Fitting a minibinder to a CoA transferase

A surface that mixes greasy side chains with charges poses a chemical problem: a binder must cover the nonpolar parts without stranding polar groups that would rather stay in water. Here that surface belongs to succinyl-CoA:3-ketoacid-coenzyme A transferase, an enzyme of ketone body metabolism, and the binder is a helical protein of 67 residues.

Target sequence: MIRGSHMDITVLGALQCSQFGDLANWMIPGKLVKGMGGAMDLVSAPGARVIVVMEHVSKGGEPKILSSCDLPLTGKGVISRIITDMAVFDVNTQQGLTLIEVRSDLSVDDIKKATAAPFRVSEHLKPMGQAPLNQ

Starting binder: QRLSDVEFLMRAIALVEYIEIEGGEYDRRQLEYYIRRAERIIRYAESPAYKEVARFLKDRFEAILAQ

Structure prediction before any mutation:
Amino acid sequence: MIRGSHMDITVLGALQCSQFGDLANWMIPGKLVKGMGGAMDLVSAPGARVIVVMEHVSKGGEPKILSSCDLPLTGKGVISRIITDMAVFDVNTQQGLTLIEVRSDLSVDDIKKATAAPFRVSEHLKPMGQAPLNQ
Amino acid sequence: QRLSDVEFLMRAIALVEYIEIEGGEYDRRQLEYYIRRAERIIRYAESPAYKEVARFLKDRFEAILAQ
Repeated sequence: MIRGSHMDITVLGALQCSQFGDLANWMIPGKLVKGMGGAMDLVSAPGARVIVVMEHVSKGGEPKILSSCDLPLTGKGVISRIITDMAVFDVNTQQGLTLIEVRSDLSVDDIKKATAAPFRVSEHLKPMGQAPLNQ
Repeated sequence: QRLSDVEFLMRAIALVEYIEIEGGEYDRRQLEYYIRRAERIIRYAESPAYKEVARFLKDRFEAILAQ
């Protein structure tokens, strides 16, 4: 329910996210930005809650969650939450990342090895599982 | 076909954007598949974060079909 969640949720993919909520969708994504109806306007709106969904590590094996982005930013300090195939982080633009969910077959150490940014671990860390496919 | 939940969510996000932002055409059966898959995440996933995004996407697909 879009409007029932403090009205303004935006869900996007990303190429990179920083520990303080910087977002890099695509360096030359004029088509992506135009195709997304001005994604920069959406992530810049007051009260926007931006949730990123992406793979934790790129296909080339590089971490996508970084201390700072090295691609041009789509938005600076705009991300509220990062969701990956390995973990979920809450983002505080001043204090950084907090790990709140971890895939049930992985440890926090596994997340540290795959993440190129520091993060805190929630006292209420929850497992992140998938629906059974064949059982 | 065996898509992970994150891969499914990424494809669903792209499809919603293609239809709603770019005005793209859609196949009704494909949207119904996305709704059913999102419903499985809402019902069975342990991740509250995955459920939140799945609900968002399901609602968007249902709105598209109701047009």

Every structure and every effect on binding described here is predicted by computer, not measured. Each step edits the binder and is compared with the baseline, the best design up to that point.

1. Q: What comes of p.Ser4Thr, p.Leu9Trp, p.Ile13Lys and p.Arg55Lys? A: Predicted affinity is much lower, and no reliable complex emerges. In the baseline, binder Ile13 on the first helix rests against the target's Val11, Leu12 and Val53, while Leu9 grazes Val53 and the other edited residues make no lasting contact. A charge on that greasy patch is a plausible cause, though the bulky tryptophan may contribute.

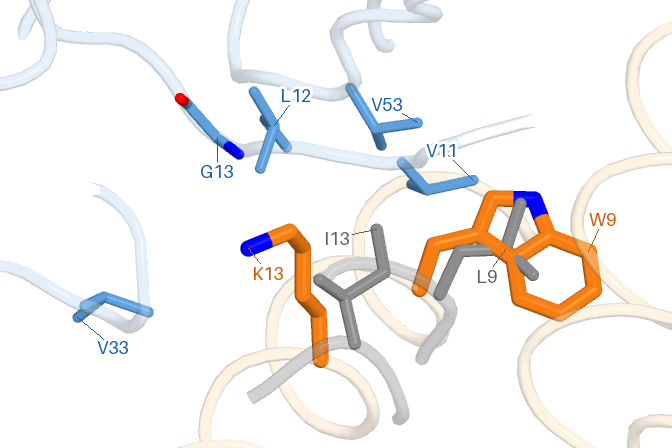
Binder edits p.Ile13Lys and p.Leu9Trp near target Val11, Leu12 and Val53, with old side chains gray, new ones orange and target residues blue. Each close-up shows one of several predicted models, with close polar atoms joined by dashes; the text follows the consensus of the predictions, so the two can differ.

2. Q: How does the binder take p.Met10Ala, p.Pro48Asn, p.Tyr50Arg and p.Glu52Phe? A: Predicted affinity falls sharply, leaving the binding position uncertain. Binder Met10 normally covers target Val53 and Met54. On the third helix, Tyr50 lies against target Ile83 and Met128 and hydrogen-bonds to the Thr84 backbone, while Glu52 forms salt bridges with target Arg49 and Arg81. Packing and charge pairing are disturbed together, so no single edit can be blamed.

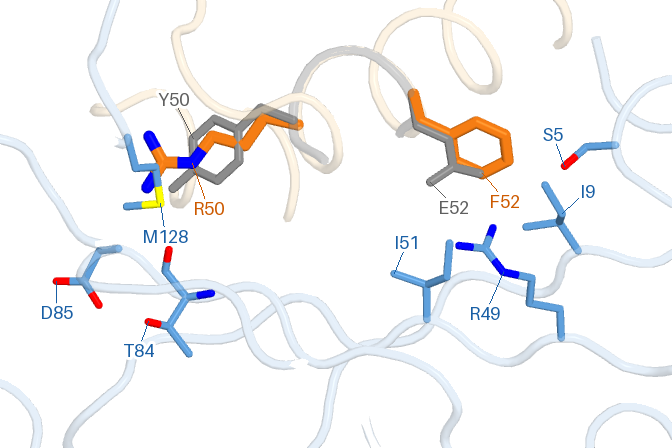
Edits p.Tyr50Arg and p.Glu52Phe, overlaid on the baseline pose, with target Arg49, Thr84 and Met128.

3. Q: What about p.Ser4Asp, p.Met10Ala, p.Glu17Asp and p.Arg55Gln? A: Predicted affinity is far lower. Binder Ala10 only brushes target Val53, where methionine covers both Val53 and Met54, and Asp17 loses glutamate's light touch on target Val11 and Leu12. Binder positions 4 and 55 stay clear of the interface. The binder shifts and its Ser47 leaves target Met128, perhaps because the shorter side chains give the first helix less support.

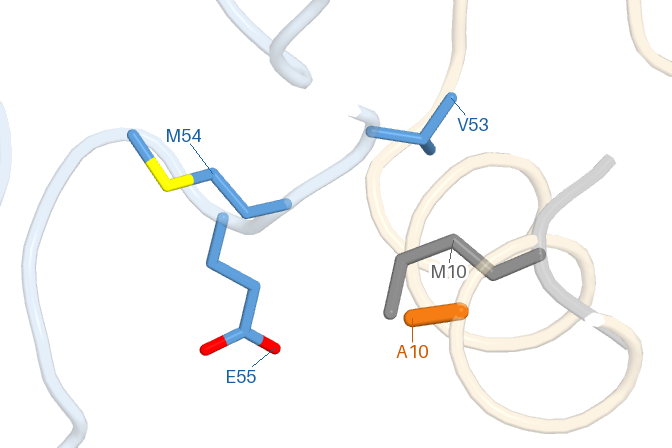
Edit p.Met10Ala beside target Val53, Met54 and Glu55.

4. Q: What does p.Val6Met do? A: Predicted affinity is higher. Near the start of the first helix, binder Val6 reaches only target Thr84 and Asp85. Methionine keeps those contacts and extends to target Val53, Met54 and Ile83, although binder Met10 gives up Val53. The longer, flexible side chain apparently fills nonpolar space that valine leaves open. This design becomes the baseline.

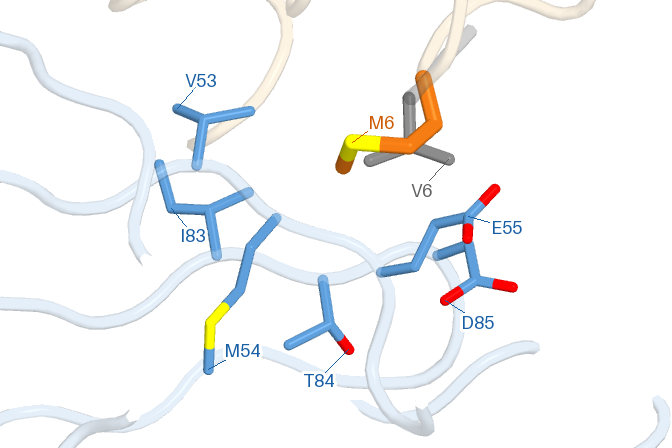
Edit p.Val6Met among target Val53, Met54, Ile83, Thr84 and Asp85.

5. Q: What is the effect of p.Val53Lys? A: This edit alone makes predicted affinity much lower, with no dependable binding arrangement. The binder's Val53, on the third helix, sits against the target's own Val53. Lysine is longer and charged, so it probably cannot fit this nonpolar spot or make up for the water it would have to shed.

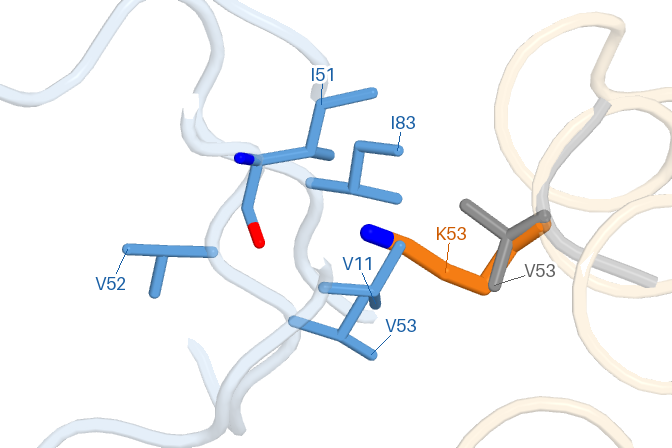
Edit p.Val53Lys, overlaid on the baseline pose, near target Val11, Val53 and Ile83.

6. Q: Where do p.Glu17Asp, p.Glu22Lys, p.Glu46Lys and p.Ser47Asn lead? A: To far lower predicted affinity and a complex too uncertain to read. Binder Glu17 and Glu22 only skim the target in the baseline. In the loop before the third helix, Glu46 leans on target Gly129, and Ser47 hydrogen-bonds to target Glu101 while touching Met128. Asparagine may spoil that fit, but the charge reversals could also matter.

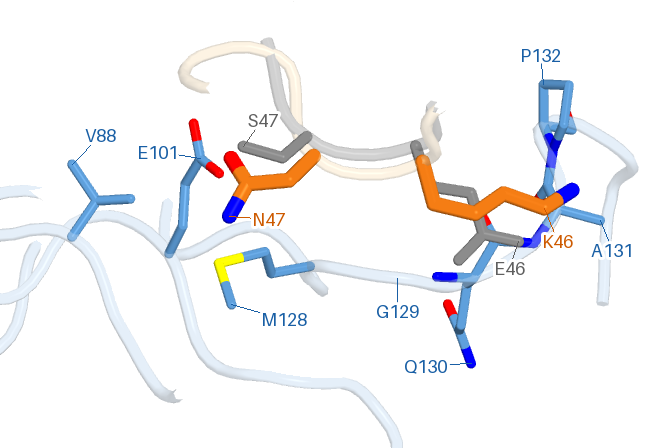
Edits p.Ser47Asn and p.Glu46Lys, overlaid on the baseline pose, with target Glu101, Met128 and Gly129.

7. Q: How does p.Met10Lys fare? A: Predicted affinity is about the same. Binder Met10 lies against target Met54 and Glu55, whereas lysine leaves Met54 and forms a salt bridge with Glu55. The new charge pair seems to bring no net benefit, as is common where water competes for both partners. The baseline keeps methionine.

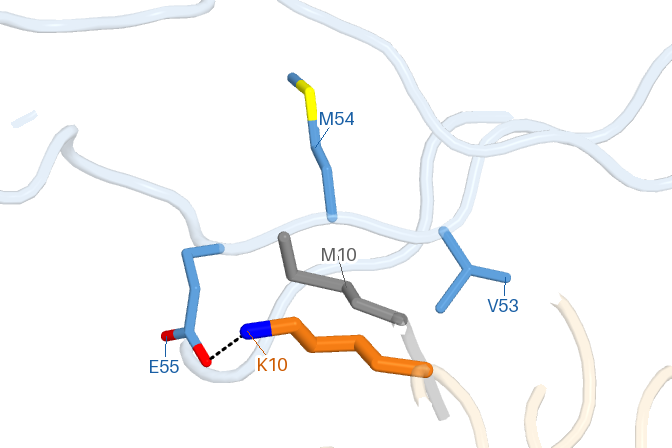
Edit p.Met10Lys next to target Met54 and Glu55.

8. Q: What happens with p.Ala49Phe, p.Tyr50Phe, p.Glu52Lys and p.Val53Ala? A: Predicted affinity is much lower, and the binder cannot be placed with confidence. All of these edits alter the third helix. Binder Ala49 normally nestles against target Ile83 and Val88, where a ring may not fit. Phe50 lacks the hydroxyl that can bond to target Thr84, Lys52 would face target arginines, and Ala53 offers less nonpolar surface. Any of these could contribute.

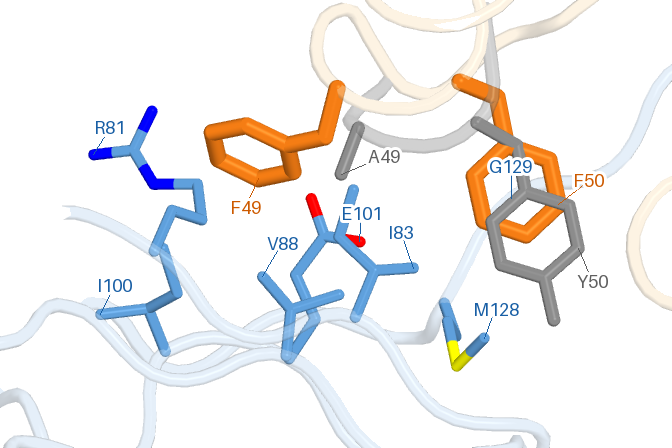
Edits p.Ala49Phe and p.Tyr50Phe near target Ile83, Val88, Glu101 and Met128.

9. Q: And p.Ile21Phe, p.Glu46Gln, p.Ala49Gly and p.Phe56Tyr? A: Predicted affinity hardly moves. Binder Gly49 loses alanine's contacts with target Ile83 and Val88 but keeps the backbone hydrogen bond to Glu101. Binder Gln46 adds a backbone bond to target Gly129, position 21 swaps target Leu42 for Met36, and Tyr56 covers target Ile9 and Val11 as phenylalanine does. Gains and losses may cancel, and none of these edits is kept at this step.

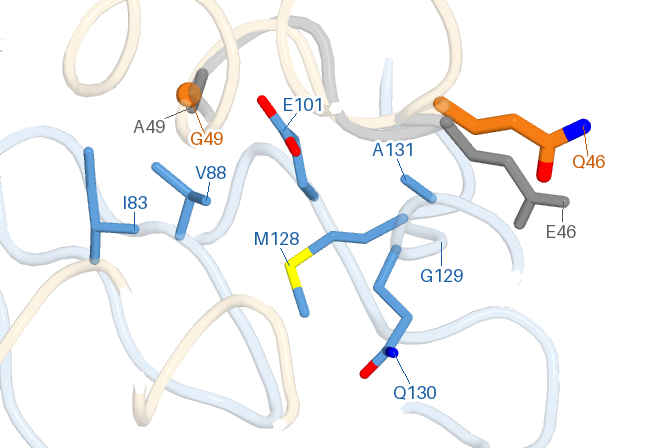
Edits p.Glu46Gln and p.Ala49Gly with target Ile83, Val88, Glu101 and Gly129.

10. Q: What follows from p.Leu9Glu, p.Ile21Val, p.Pro48Ser and p.Ala49Leu? A: Predicted affinity drops a long way, and no trustworthy pose remains. Binder Leu9 and Pro48 make only glancing contacts in the baseline, and Ile21 meets target Leu42. Leucine at binder position 49 may crowd the approach to target Glu101, which would fit the earlier phenylalanine and glycine variants. Placing Glu9 near target Val53 could be costly too.

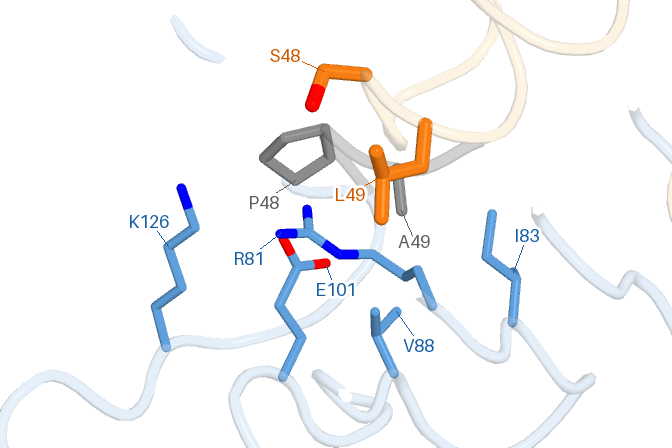
Edits p.Ala49Leu and p.Pro48Ser near target Ile83, Val88, Glu101 and Lys126.

11. Q: What do p.Met6Trp, p.Met10Tyr, p.Pro48Asn and p.Phe56Thr bring? A: Much lower predicted affinity. Binder Trp6 hydrogen-bonds to the target's Thr84 backbone but loses Val53 and Ile83. Binder Tyr10 retains only target Met54, while Thr56 still touches target Ile9 and Val11. The pose moves, breaking the bond from binder Ala49 to target Glu101 and pulling the preceding loop off target Met128 and Gly129. The large rings may push the binder aside, though neither is tested alone.

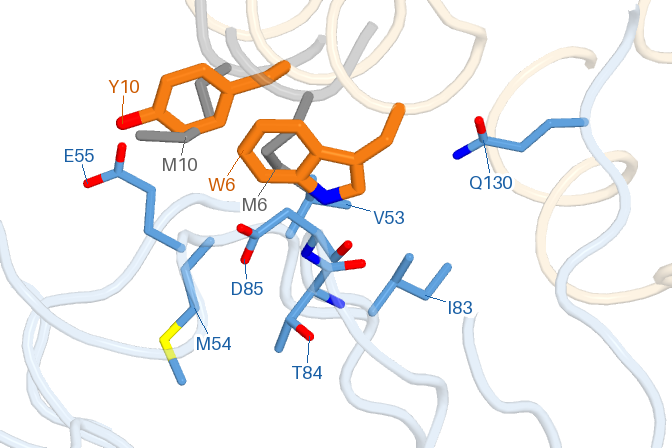
Edits p.Met6Trp and p.Met10Tyr with target Val53, Met54, Glu55 and Thr84.

12. Q: How do p.Glu46Gln, p.Ser47Asp, p.Pro48Arg and p.Ala49Tyr turn out? A: Predicted affinity is far lower, without a credible docked structure. This stretch leads into the third helix, where binder Ser47 and the Ala49 backbone both hydrogen-bond to target Glu101. Aspartate would bring a like charge toward that glutamate, and tyrosine again puts bulk at position 49. Both are reasonable suspects.

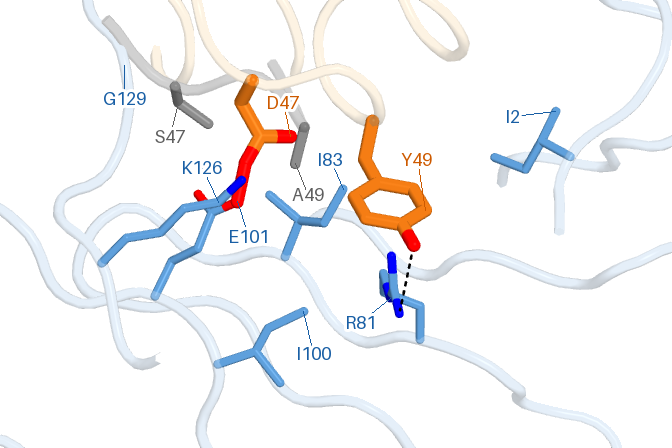
Edits p.Ala49Tyr and p.Ser47Asp near target Arg81, Ile83 and Glu101.

13. Q: What results from p.Glu17Ile, p.Ile21Leu, p.Glu22Tyr and p.Glu46Leu? A: Predicted affinity is lower. Binder Ile17 gains target Trp26 and Ile28, and Tyr22 settles against target Ile28 and Lys34. Binder Leu21 loses target Leu42, while Leu46 keeps the contact with target Gly129. With so much new packing, the contacts do not readily explain the decline.

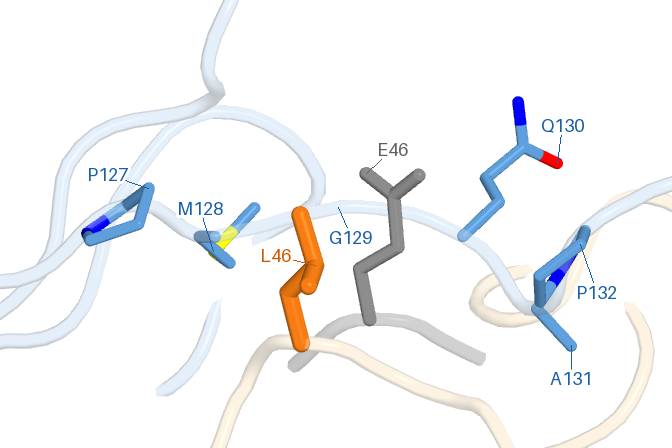
Edit p.Glu46Leu beside target Met128, Gly129 and Gln130.

14. Q: What does p.Tyr50Lys change? A: Predicted affinity stays roughly level. Binder Lys50 still touches target Met128, but gives up Ile83 and trades the hydrogen bond to the Thr84 backbone for one to Gly129. As the binder shifts, its Asp5 engages target Gln130 and its Met6 leaves target Val53 and Met54. The new polar contacts seem to offset the lost packing. Tyrosine stays in the baseline.

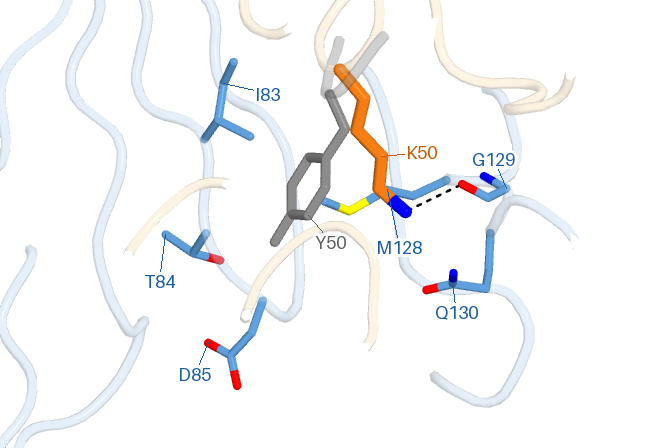
Edit p.Tyr50Lys with target Ile83, Thr84, Met128 and Gly129.

15. Q: What about p.Ile13Ala, p.Glu22Gln, p.Pro48Leu and p.Tyr50Arg? A: Predicted affinity is much lower, and the pose shifts. Binder Arg50 meets target Met128 and Gly129 much as the tolerated lysine does, while Gln22 and Leu48 make only faint contact. Binder Ala13, however, loses target Leu12 and scarcely reaches Val11 and Val53. That lost coverage is a likely contributor, although it is not isolated.

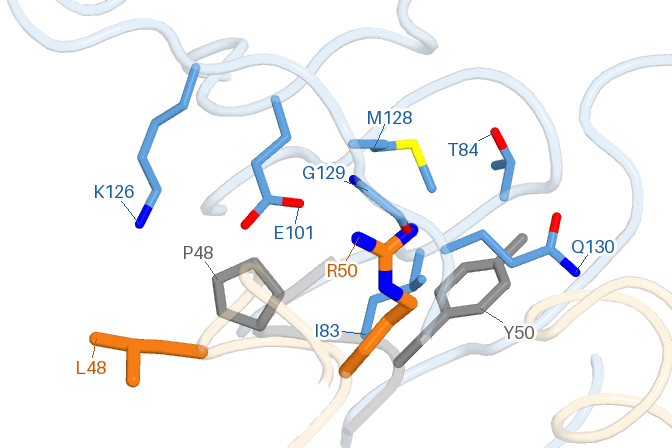
Edits p.Tyr50Arg and p.Pro48Leu near target Glu101, Met128 and Gly129.

16. Q: What comes of p.Met6Phe, p.Met10Lys, p.Ile13Thr and p.Ala49Gly? A: Predicted affinity is higher. Binder Phe6 spans target Val53, Met54, Thr84 and Asp85, exchanging Ile83 for Glu55, with which binder Lys10 forms a salt bridge. Binder Thr13, branched like isoleucine, keeps target Val11 and Leu12 but loses Val53. Binder Gly49 retains only its backbone bond to target Glu101, and Asp5 gains hydrogen bonds to target Gln130 and Ala131. Lysine alone makes little difference in step 7, and the credit cannot be assigned further. All four edits enter the baseline.

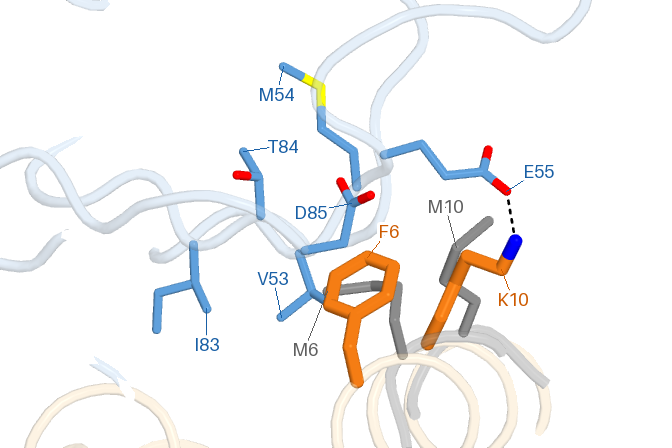
Edits p.Met6Phe and p.Met10Lys among target Val53, Met54, Glu55, Thr84 and Asp85.

17. Q: What is the effect of p.Asp5Glu? A: Predicted affinity is essentially unchanged. Binder Asp5, at the start of the first helix, hydrogen-bonds to target Gln130 and the Ala131 backbone. The longer glutamate merely rests against Ala131, suggesting that these bonds to the target's tail are replaceable. Aspartate is retained.

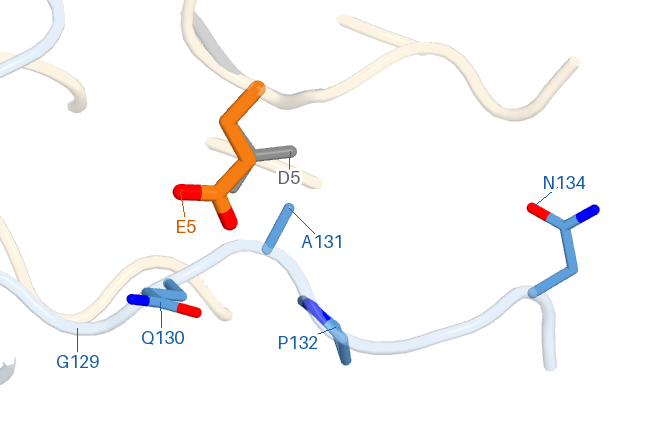
Edit p.Asp5Glu near target Gln130 and Ala131.

18. Q: How does p.Lys10Glu compare? A: Predicted affinity is about the same. The salt bridge to target Glu55 gives way to a like-charge encounter, while binder Glu7 ceases to sit close to Glu55. One repulsion may simply replace another, and together with step 7 this suggests that the salt bridge is worth little. The baseline keeps lysine.

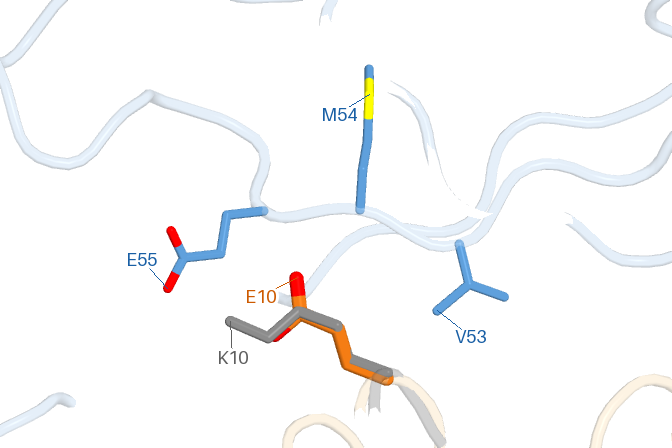
Edit p.Lys10Glu beside target Met54 and Glu55.

19. Q: What does p.Arg2Pro do? A: Predicted affinity shows no clear change. Binder Arg2, in the N-terminal loop, lies against target Gln135 and hydrogen-bonds to its backbone. Proline only grazes that residue, and binder Asp5 loses target Gln130 as well. Contacts between these chain ends appear to count for little, and the edit is not adopted.

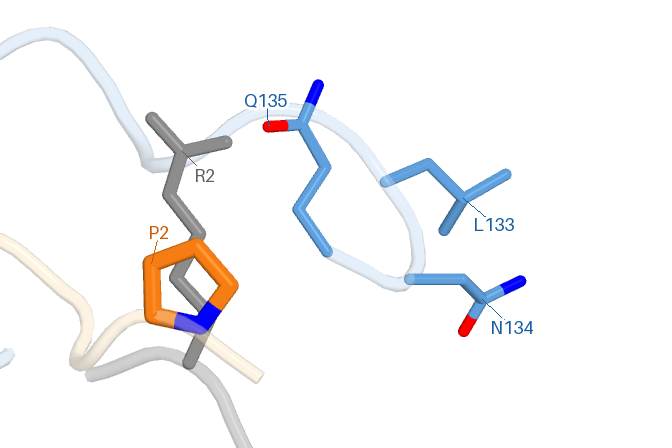
Edit p.Arg2Pro near target Leu133, Asn134 and Gln135.

The best design is the one from step 16. It differs from the start by p.Val6Phe, p.Met10Lys, p.Ile13Thr and p.Ala49Gly, with a confidently modelled interface and much higher predicted affinity.

Final binder: QRLSDFEFLKRATALVEYIEIEGGEYDRRQLEYYIRRAERIIRYAESPGYKEVARFLKDRFEAILAQ

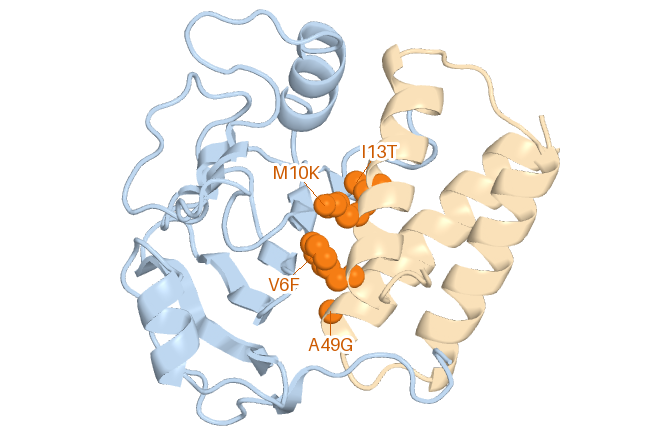
The final complex, with the target pale blue, the binder pale orange and side chains that differ from the start as orange spheres.

For this target, the predictions favor covering the nonpolar strand surface around its Val11, Leu12, Val53, Met54 and Ile83. Binder position 6 suits a sizeable hydrophobic side chain, with methionine beating valine and phenylalanine serving in the best design, while tryptophan appears only in a much weaker predicted binder. Binder position 53 suits valine, and lysine there is the clearest thing to avoid. On evidence from grouped edits, position 13 favors isoleucine or threonine over alanine or lysine, and position 56 accommodates phenylalanine or tyrosine.

Around target Glu101, the predictions favor binder Ser47 and alanine or glycine at position 49, whose backbone supplies a hydrogen bond. Every variant with more bulk at 49, or without binder Glu52 opposite target Arg81, has much lower predicted affinity, though always alongside other edits. Binder position 50 accepts tyrosine or lysine against target Met128. Positions 2, 5 and 10 tolerate the single edits tried, so the predictions put shape and nonpolar fit ahead of extra polar bonds at those sites.